User: The target is the HTH-type transcriptional regulator MntR from Methanomicrobia.

Target sequence: MTENNKNEEITGLELSPRKVSYLKFLLEKNTTVRTTEISEEFEVDPSTVTKLVAELAEEGFIDHIPYRGVKLTNFGKTYAEFCLKRHQILSLMFSHYGLTPEESCGETSRIETFVSKKAIDRMCSSMGHPTISCCVKSNEARQINHDSCFHEKHPNIIKKL

Starting minibinder: NPLVEEIRRLIEELKAAPKERQAAIIERIVAVVRELLKSSSPEEREQFEESMKVADQFMAEHPELAAEYAISFFHFFLHEYNLREAARRQ

Modelled complex:
Amino acid sequence: MTENNKNEEITGLELSPRKVSYLKFLLEKNTTVRTTEISEEFEVDPSTVTKLVAELAEEGFIDHIPYRGVKLTNFGKTYAEFCLKRHQILSLMFSHYGLTPEESCGETSRIETFVSKKAIDRMCSSMGHPTISCCVKSNEARQINHDSCFHEKHPNIIKKL
Amino acid sequence: NPLVEEIRRLIEELKAAPKERQAAIIERIVAVVRELLKSSSPEEREQFEESMKVADQFMAEHPELAAEYAISFFHFFLHEYNLREAARRQ
């Protein structure tokens, strides 16, 4: 893949649903996580985890430390925090249309990776930059971190190491 | 529209209010919204009441978050209301 280190902003659409779920998991753990823990959490074969970890490492989202495990890079953490905020904003919006918190979280989980950062920023503004969401799952904490609200452009984010 | 501006003012008041005054301000906003919607279709009024029912349940279950939830709920309501009014004017 051609290196892209220009002034491009993230779109929020860079990662597949599976890769996003890995980043959210690593964000929650906030430490180096062994690939066996990932294999157990997502109920996938170790070879599948190894392949996906290698892709995420090449893309700059995680550091893969052989024989120790994986952890988020600084960029990977920032991206995972955006993914969390995206979930929070979408869930809150659904609740404002009359879905229960559980229904809102479920709807969000089905679609969130297809919703761009631009759309999320616009929704955040239209709701008045909310400080909380209705989502009840622990890894989608209710407090919304507006540091990831993207009031300013993010640095160019995806490049080969 | 003076009722829209009253709602905006009350949202700002809610943001600054001590906890003991928050419920009264929320009730006041709801009253002004219902007054605003008297000129709207029965469908628009029903849609608000359905959404408000879920919001009331959330705020009852999480009283420590009620004001923050209400602020986002009413900001979103005003955004949607203004879009509908703009579409009517073309």

Model: All structures, and all verdicts on whether binding rises, falls or holds, are computed rather than measured.

User: What does Ser51Asn + Glu68Leu + Phe73Gln + His75Leu do to the binder?

Model: Ser51 and Phe73 contact target His96, Glu68 hydrogen-bonds to target Thr131, and His75 rests on target Met127 and Gly128. The modelled interaction gets weaker. No reliable pose emerges, so the cause is unclear.

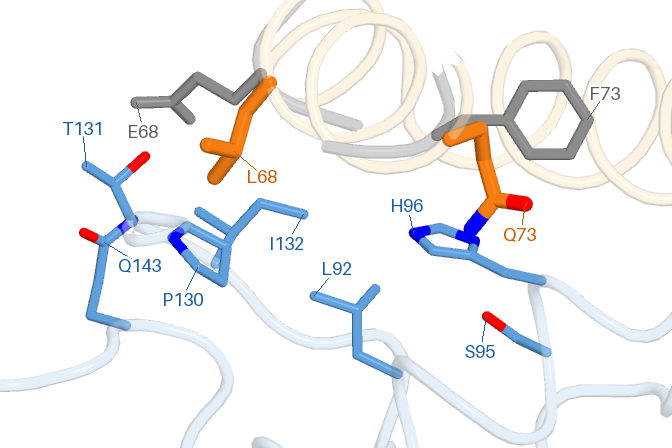
Glu68Leu and Phe73Gln overlaid on the earlier pose near target His96 and Thr131, with old side chains gray, new ones orange and target residues blue. Dashes in these pictures mark polar contacts in a single prediction; the text follows the consensus of the predictions, so the two can differ.

User: Back on the starting design, what about Val54Leu + Leu65Asp + Phe76Tyr + Glu80Leu?

Model: Val54 lies against target Gly98 and Leu99, and Leu65 grazes target Ile132. Phe76 nestles among target Met93, His96, Tyr97 and Met127, while Glu80 hydrogen-bonds to that tyrosine. This step weakens the modelled interaction. The new contacts are uncertain, but leucine cannot keep Glu80's bond, which may contribute.

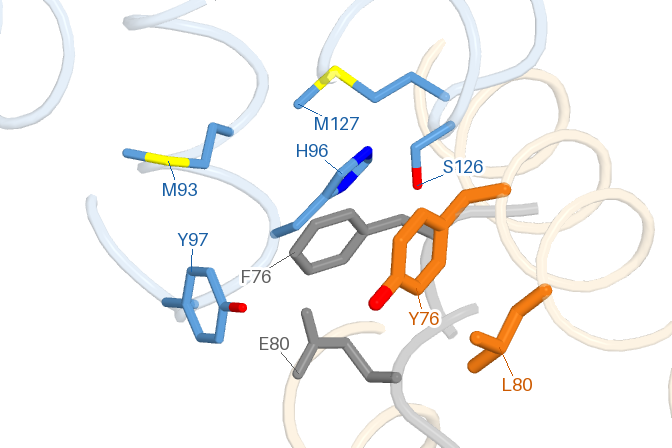
Phe76Tyr and Glu80Leu near target Met93, Tyr97 and Met127.

User: And Arg21Glu + His75Ile?

Model: Arg21 has no lasting target contact, and His75 covers target Met127 and Gly128. The modelled interaction gets stronger, making this the best design so far. Ile75 keeps both partners, and its hydrocarbon side chain probably suits methionine better, though Glu21 could also contribute.

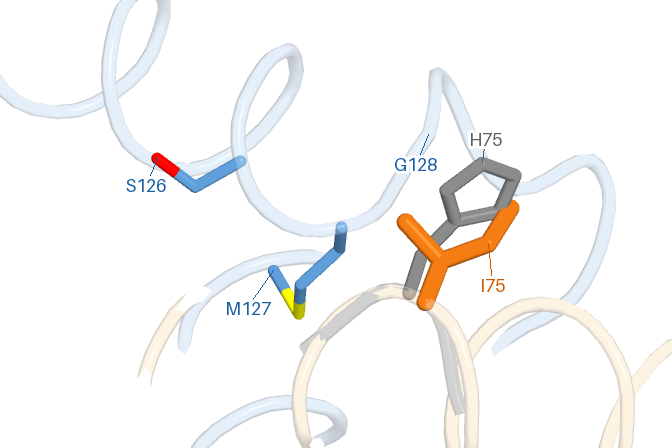
His75Ile beside target Met127 and Gly128.

User: Building on that, what does Asn1Gly + Ser51Gly + His79Lys + Glu80Val do?

Model: Asn1 has no steady partner, His79 leans on target Ser126, and Ser51 and Glu80 hydrogen-bond to the target's His96 backbone and Tyr97, respectively. The modelled interaction becomes much weaker, with no dependable pose. Losing Glu80's bond may again be part of it.

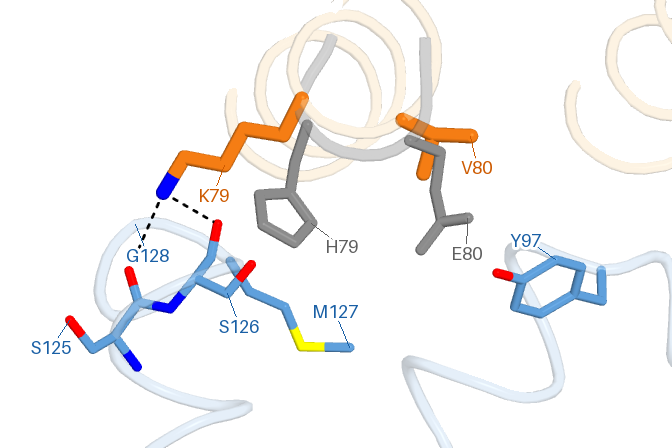
His79Lys and Glu80Val near target Tyr97 and Ser126.

User: How does Phe58Ser + Ile75Val fare?

Model: Phe58 sits against target Cys134, and Ile75 against target Met127 and Gly128. A far weaker modelled interaction results. The binder's placement is unresolved, but both edits remove nonpolar surface, plausibly leaving these patches poorly covered.

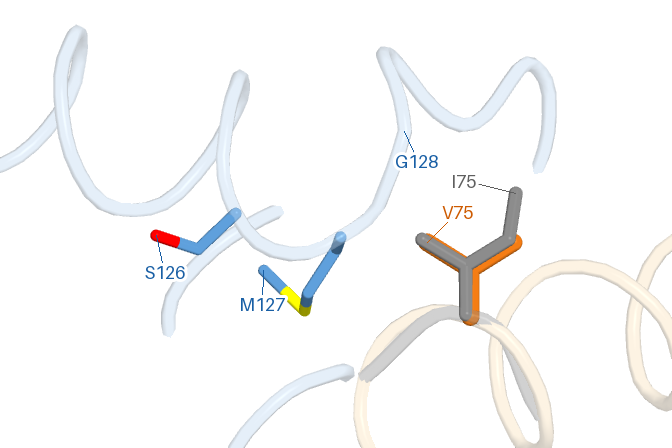
Ile75Val overlaid on the earlier pose beside target Met127 and Gly128.

User: What about Glu50Arg + Ser51Lys + Phe73Tyr + His79Tyr?

Model: Glu50 brushes target Gly98, Ser51 and Phe73 engage target His96, and His79 meets target Ser126. The modelled interaction weakens. Larger side chains might crowd His96, though without a trustworthy pose that is a guess.

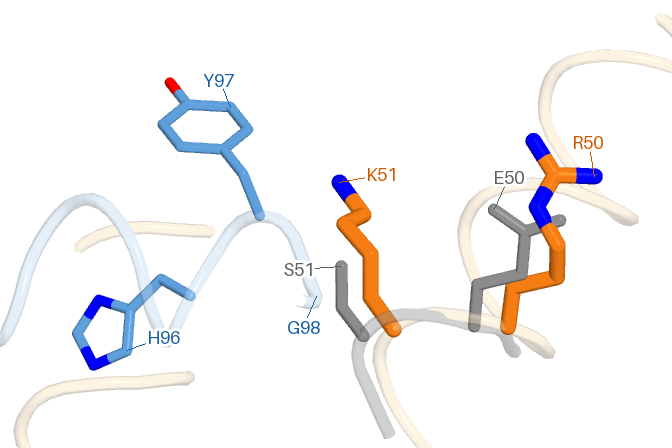
Ser51Lys and Glu50Arg near target His96, Tyr97 and Gly98.

User: And Glu50Arg + Glu80Val?

Model: Glu50 only skims target Gly98, whereas Glu80 hydrogen-bonds to target Tyr97. The pair makes the modelled interaction weaker. The geometry is uncertain, but valine offers the tyrosine hydroxyl no partner, a likely cost.

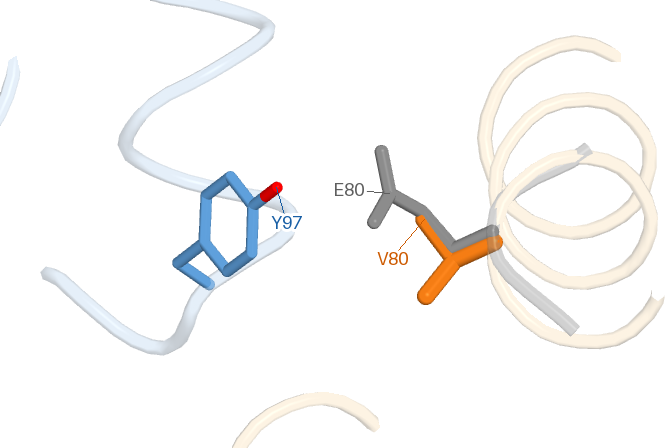
Glu80Val beside target Tyr97.

User: What happens with Ser72Thr + Ile75Trp?

Model: Ser72 hydrogen-bonds to target His96, and Ile75 lies over target Met127 and Gly128. The modelled interaction weakens sharply, leaving no clear pose. Threonine's extra methyl or tryptophan's broad ring may not fit.

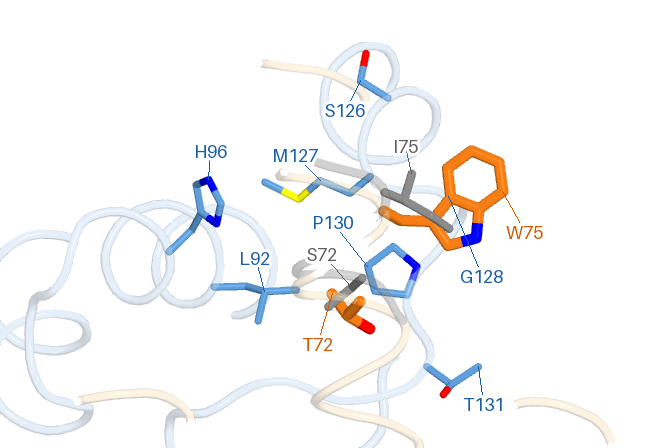
Ile75Trp and Ser72Thr near target His96, Met127 and Gly128.

User: How about Glu50Arg + Ser51Gly + Leu65Asp + Glu68Asp?

Model: Glu50 grazes target Gly98, and Ser51 bonds to the target's His96 backbone. Leu65 and Glu68 touch target Ile132, with Glu68 also bonding to target Thr131. The modelled interaction strengthens, and all four edits carry forward.

Both hydrogen bonds disappear, and Arg50 and Gly51 make only light contact. However, both aspartates stay against Ile132, Asp65 forms a salt bridge with target Arg142, and binder Phe58 now meets that arginine too. The charge pairing may outweigh the lost bonds, though it is not tested alone, and Leu65Asp also appeared in a combination that fared worse.

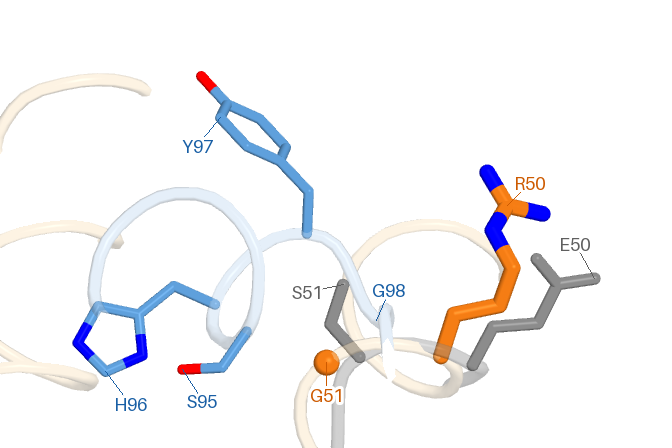
Ser51Gly and Glu50Arg near target Ser95, His96, Tyr97 and Gly98.

User: From there, what does Phe58Ile + Asp68Tyr + Phe73Gln + Phe76Trp do?

Model: Phe58 touches target Ile132, Cys134 and Arg142, and Asp68 shares Ile132. Phe73 and Phe76 both contact target His96. The modelled interaction gets far weaker. No pose is convincing, perhaps because three fitted aromatic rings change together.

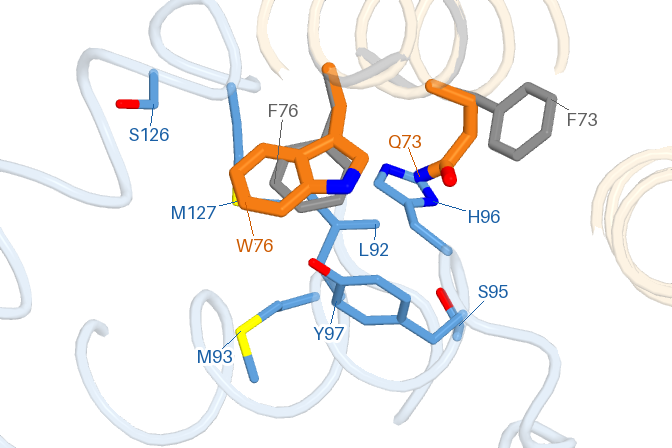
Phe76Trp and Phe73Gln overlaid on the earlier pose near target His96, Tyr97 and Met127.

User: And Phe77Leu + His79Asn?

Model: Phe77 has no consistent target contact, while His79 rests on target Ser126. This step gives a stronger modelled interaction and becomes the best design so far. Asn79 hydrogen-bonds to the Ser126 backbone, which its short amide seems well placed to reach. Leu77 stays off the interface but could help indirectly.

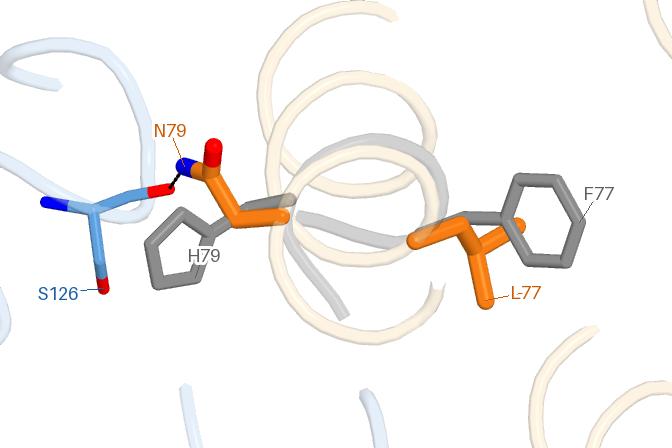
His79Asn and Phe77Leu with target Ser126.

User: What comes of Gly51Leu + Phe58Met + Asp65Met + Ser72Tyr?

Model: Gly51 skims target Ser95, His96 and Gly98. Phe58 and Asp65 engage target Ile132 and Arg142, and Ser72 bonds to target His96. The modelled interaction is much weaker, and the new contacts are uncertain. Methionine cannot keep the salt bridge, and tyrosine probably overfills serine's space.

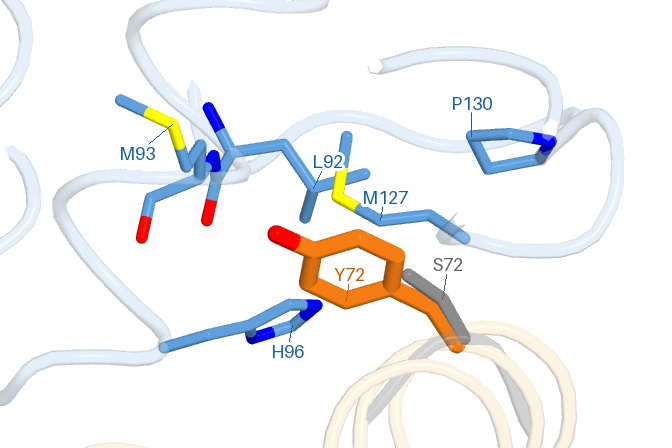
Ser72Tyr overlaid on the earlier pose near target Leu92, His96 and Pro130.

User: What about Gly51Tyr + Ser72Leu + Phe73His + Phe76Met?

Model: All four old residues gather around target His96, with Phe76 also reaching target Tyr97 and Met127. These edits greatly weaken the modelled interaction. No firm pose remains, possibly because His96 loses both a hydroxyl partner and its phenylalanine neighbours.

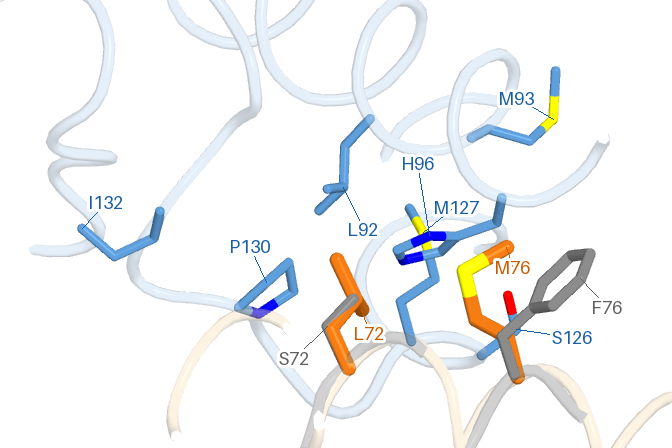
Phe76Met and Ser72Leu overlaid on the earlier pose near target Met93, His96 and Met127.

User: And Val54Trp + Asp65Leu + Ile75Val + Phe76Trp?

Model: Val54 meets target Ser95 and Gly98, Asp65 pairs with target Arg142, and Ile75 and Phe76 share target Met127. The modelled interaction turns far weaker, with no settled arrangement. The tryptophans may be too bulky, and leucine gives up the charge pairing.

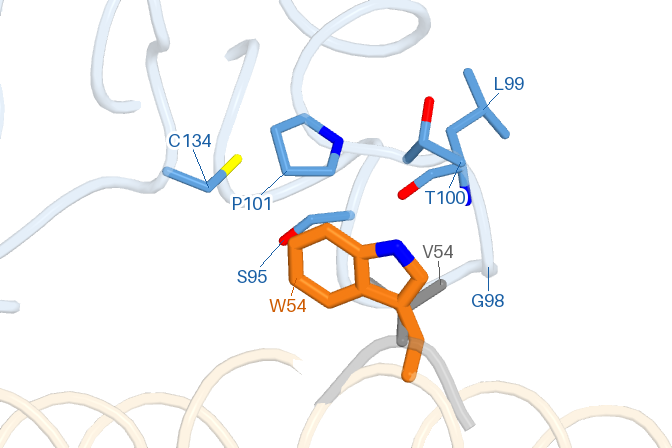
Val54Trp near target Ser95, Gly98 and Leu99.

User: How does Val54Gln + His62Trp + Asp68Tyr + Asn79Thr do?

Model: Val54 touches target Ser95 and Gly98, His62 target Arg142, and Asp68 target Ile132, while Asn79 bonds to the target's Ser126 backbone. The modelled interaction weakens greatly. Threonine may fall short of that backbone, but with four edits and an unreliable pose, the cause stays open.

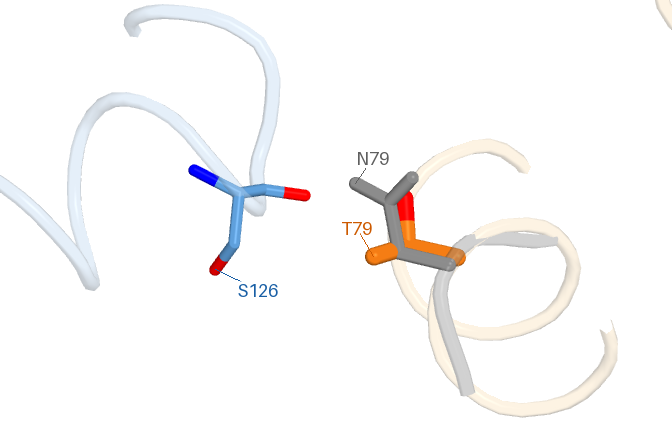
Asn79Thr overlaid on the earlier pose beside target Ser126.

User: What does Gly51Tyr + Asp68Tyr give?

Model: Gly51 lightly touches target Ser95, His96 and Gly98, and Asp68 lies against target Ile132. The result is a much weaker modelled interaction. The binder cannot be placed with confidence, and one or both sites may lack room for a ring.

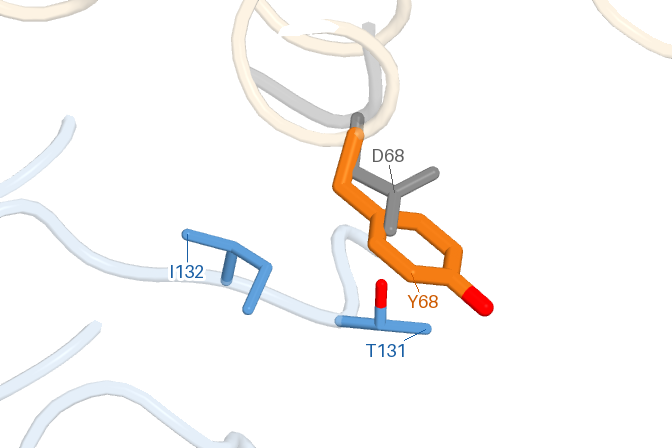
Asp68Tyr overlaid on the earlier pose near target Thr131 and Ile132.

User: And Lys53Ala + Leu83Pro?

Model: Neither Lys53, in the binder's third helix, nor Leu83, in its fifth, steadily touches the target. The modelled interaction grows stronger, so both edits are kept. The new residues have no steady partners either, so contacts do not explain the gain.

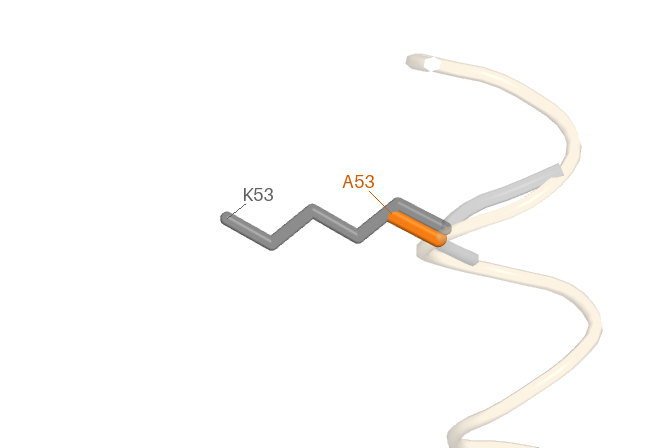
Lys53Ala, with no target residue close enough to draw.

User: Which design is best overall, and what does this target want?

Model: The best carries Arg21Glu + Glu50Arg + Ser51Gly + Lys53Ala + Leu65Asp + Glu68Asp + His75Ile + Phe77Leu + His79Asn + Leu83Pro. Its modelled interaction is far stronger than the starting design's, and its interface is confidently predicted.

Final sequence: NPLVEEIRRLIEELKAAPKEEQAAIIERIVAVVRELLKSSSPEEREQFERGMAVADQFMAEHPEDAADYAISFFIFLLNEYNPREAARRQ

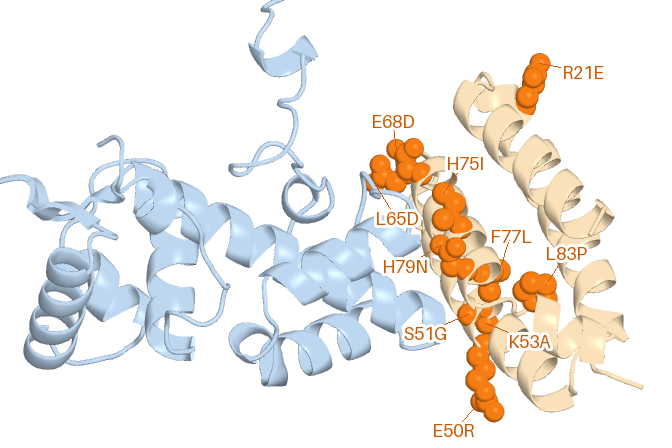
The final complex, with the target pale blue, the binder pale orange and side chains that differ from the start as orange spheres.

The predictions favor a binder whose fourth helix surrounds target His96 with a small hydrogen-bonding Ser72 and aromatic Tyr69, Phe73 and Phe76. Along that helix, they favor nonpolar Ile75 against target Met127, the Asn79 amide at the target's Ser126 backbone, and the Glu80 carboxylate at target Tyr97.

Target Arg142 is matched by the binder's acidic Glu64 and Asp65, with Phe58 and His62 alongside. On the third helix, compact Val54 covers the target loop around Gly98, and Gln47 bonds to the target's Tyr97 backbone.

The predictions disfavor bulky replacements at binder positions 51, 54, 68 and 72, nonpolar replacements for Glu80, and changes to Phe58, Phe73 or Phe76. Because every step combines edits, these preferences are inferred from patterns, and none is established for a single position.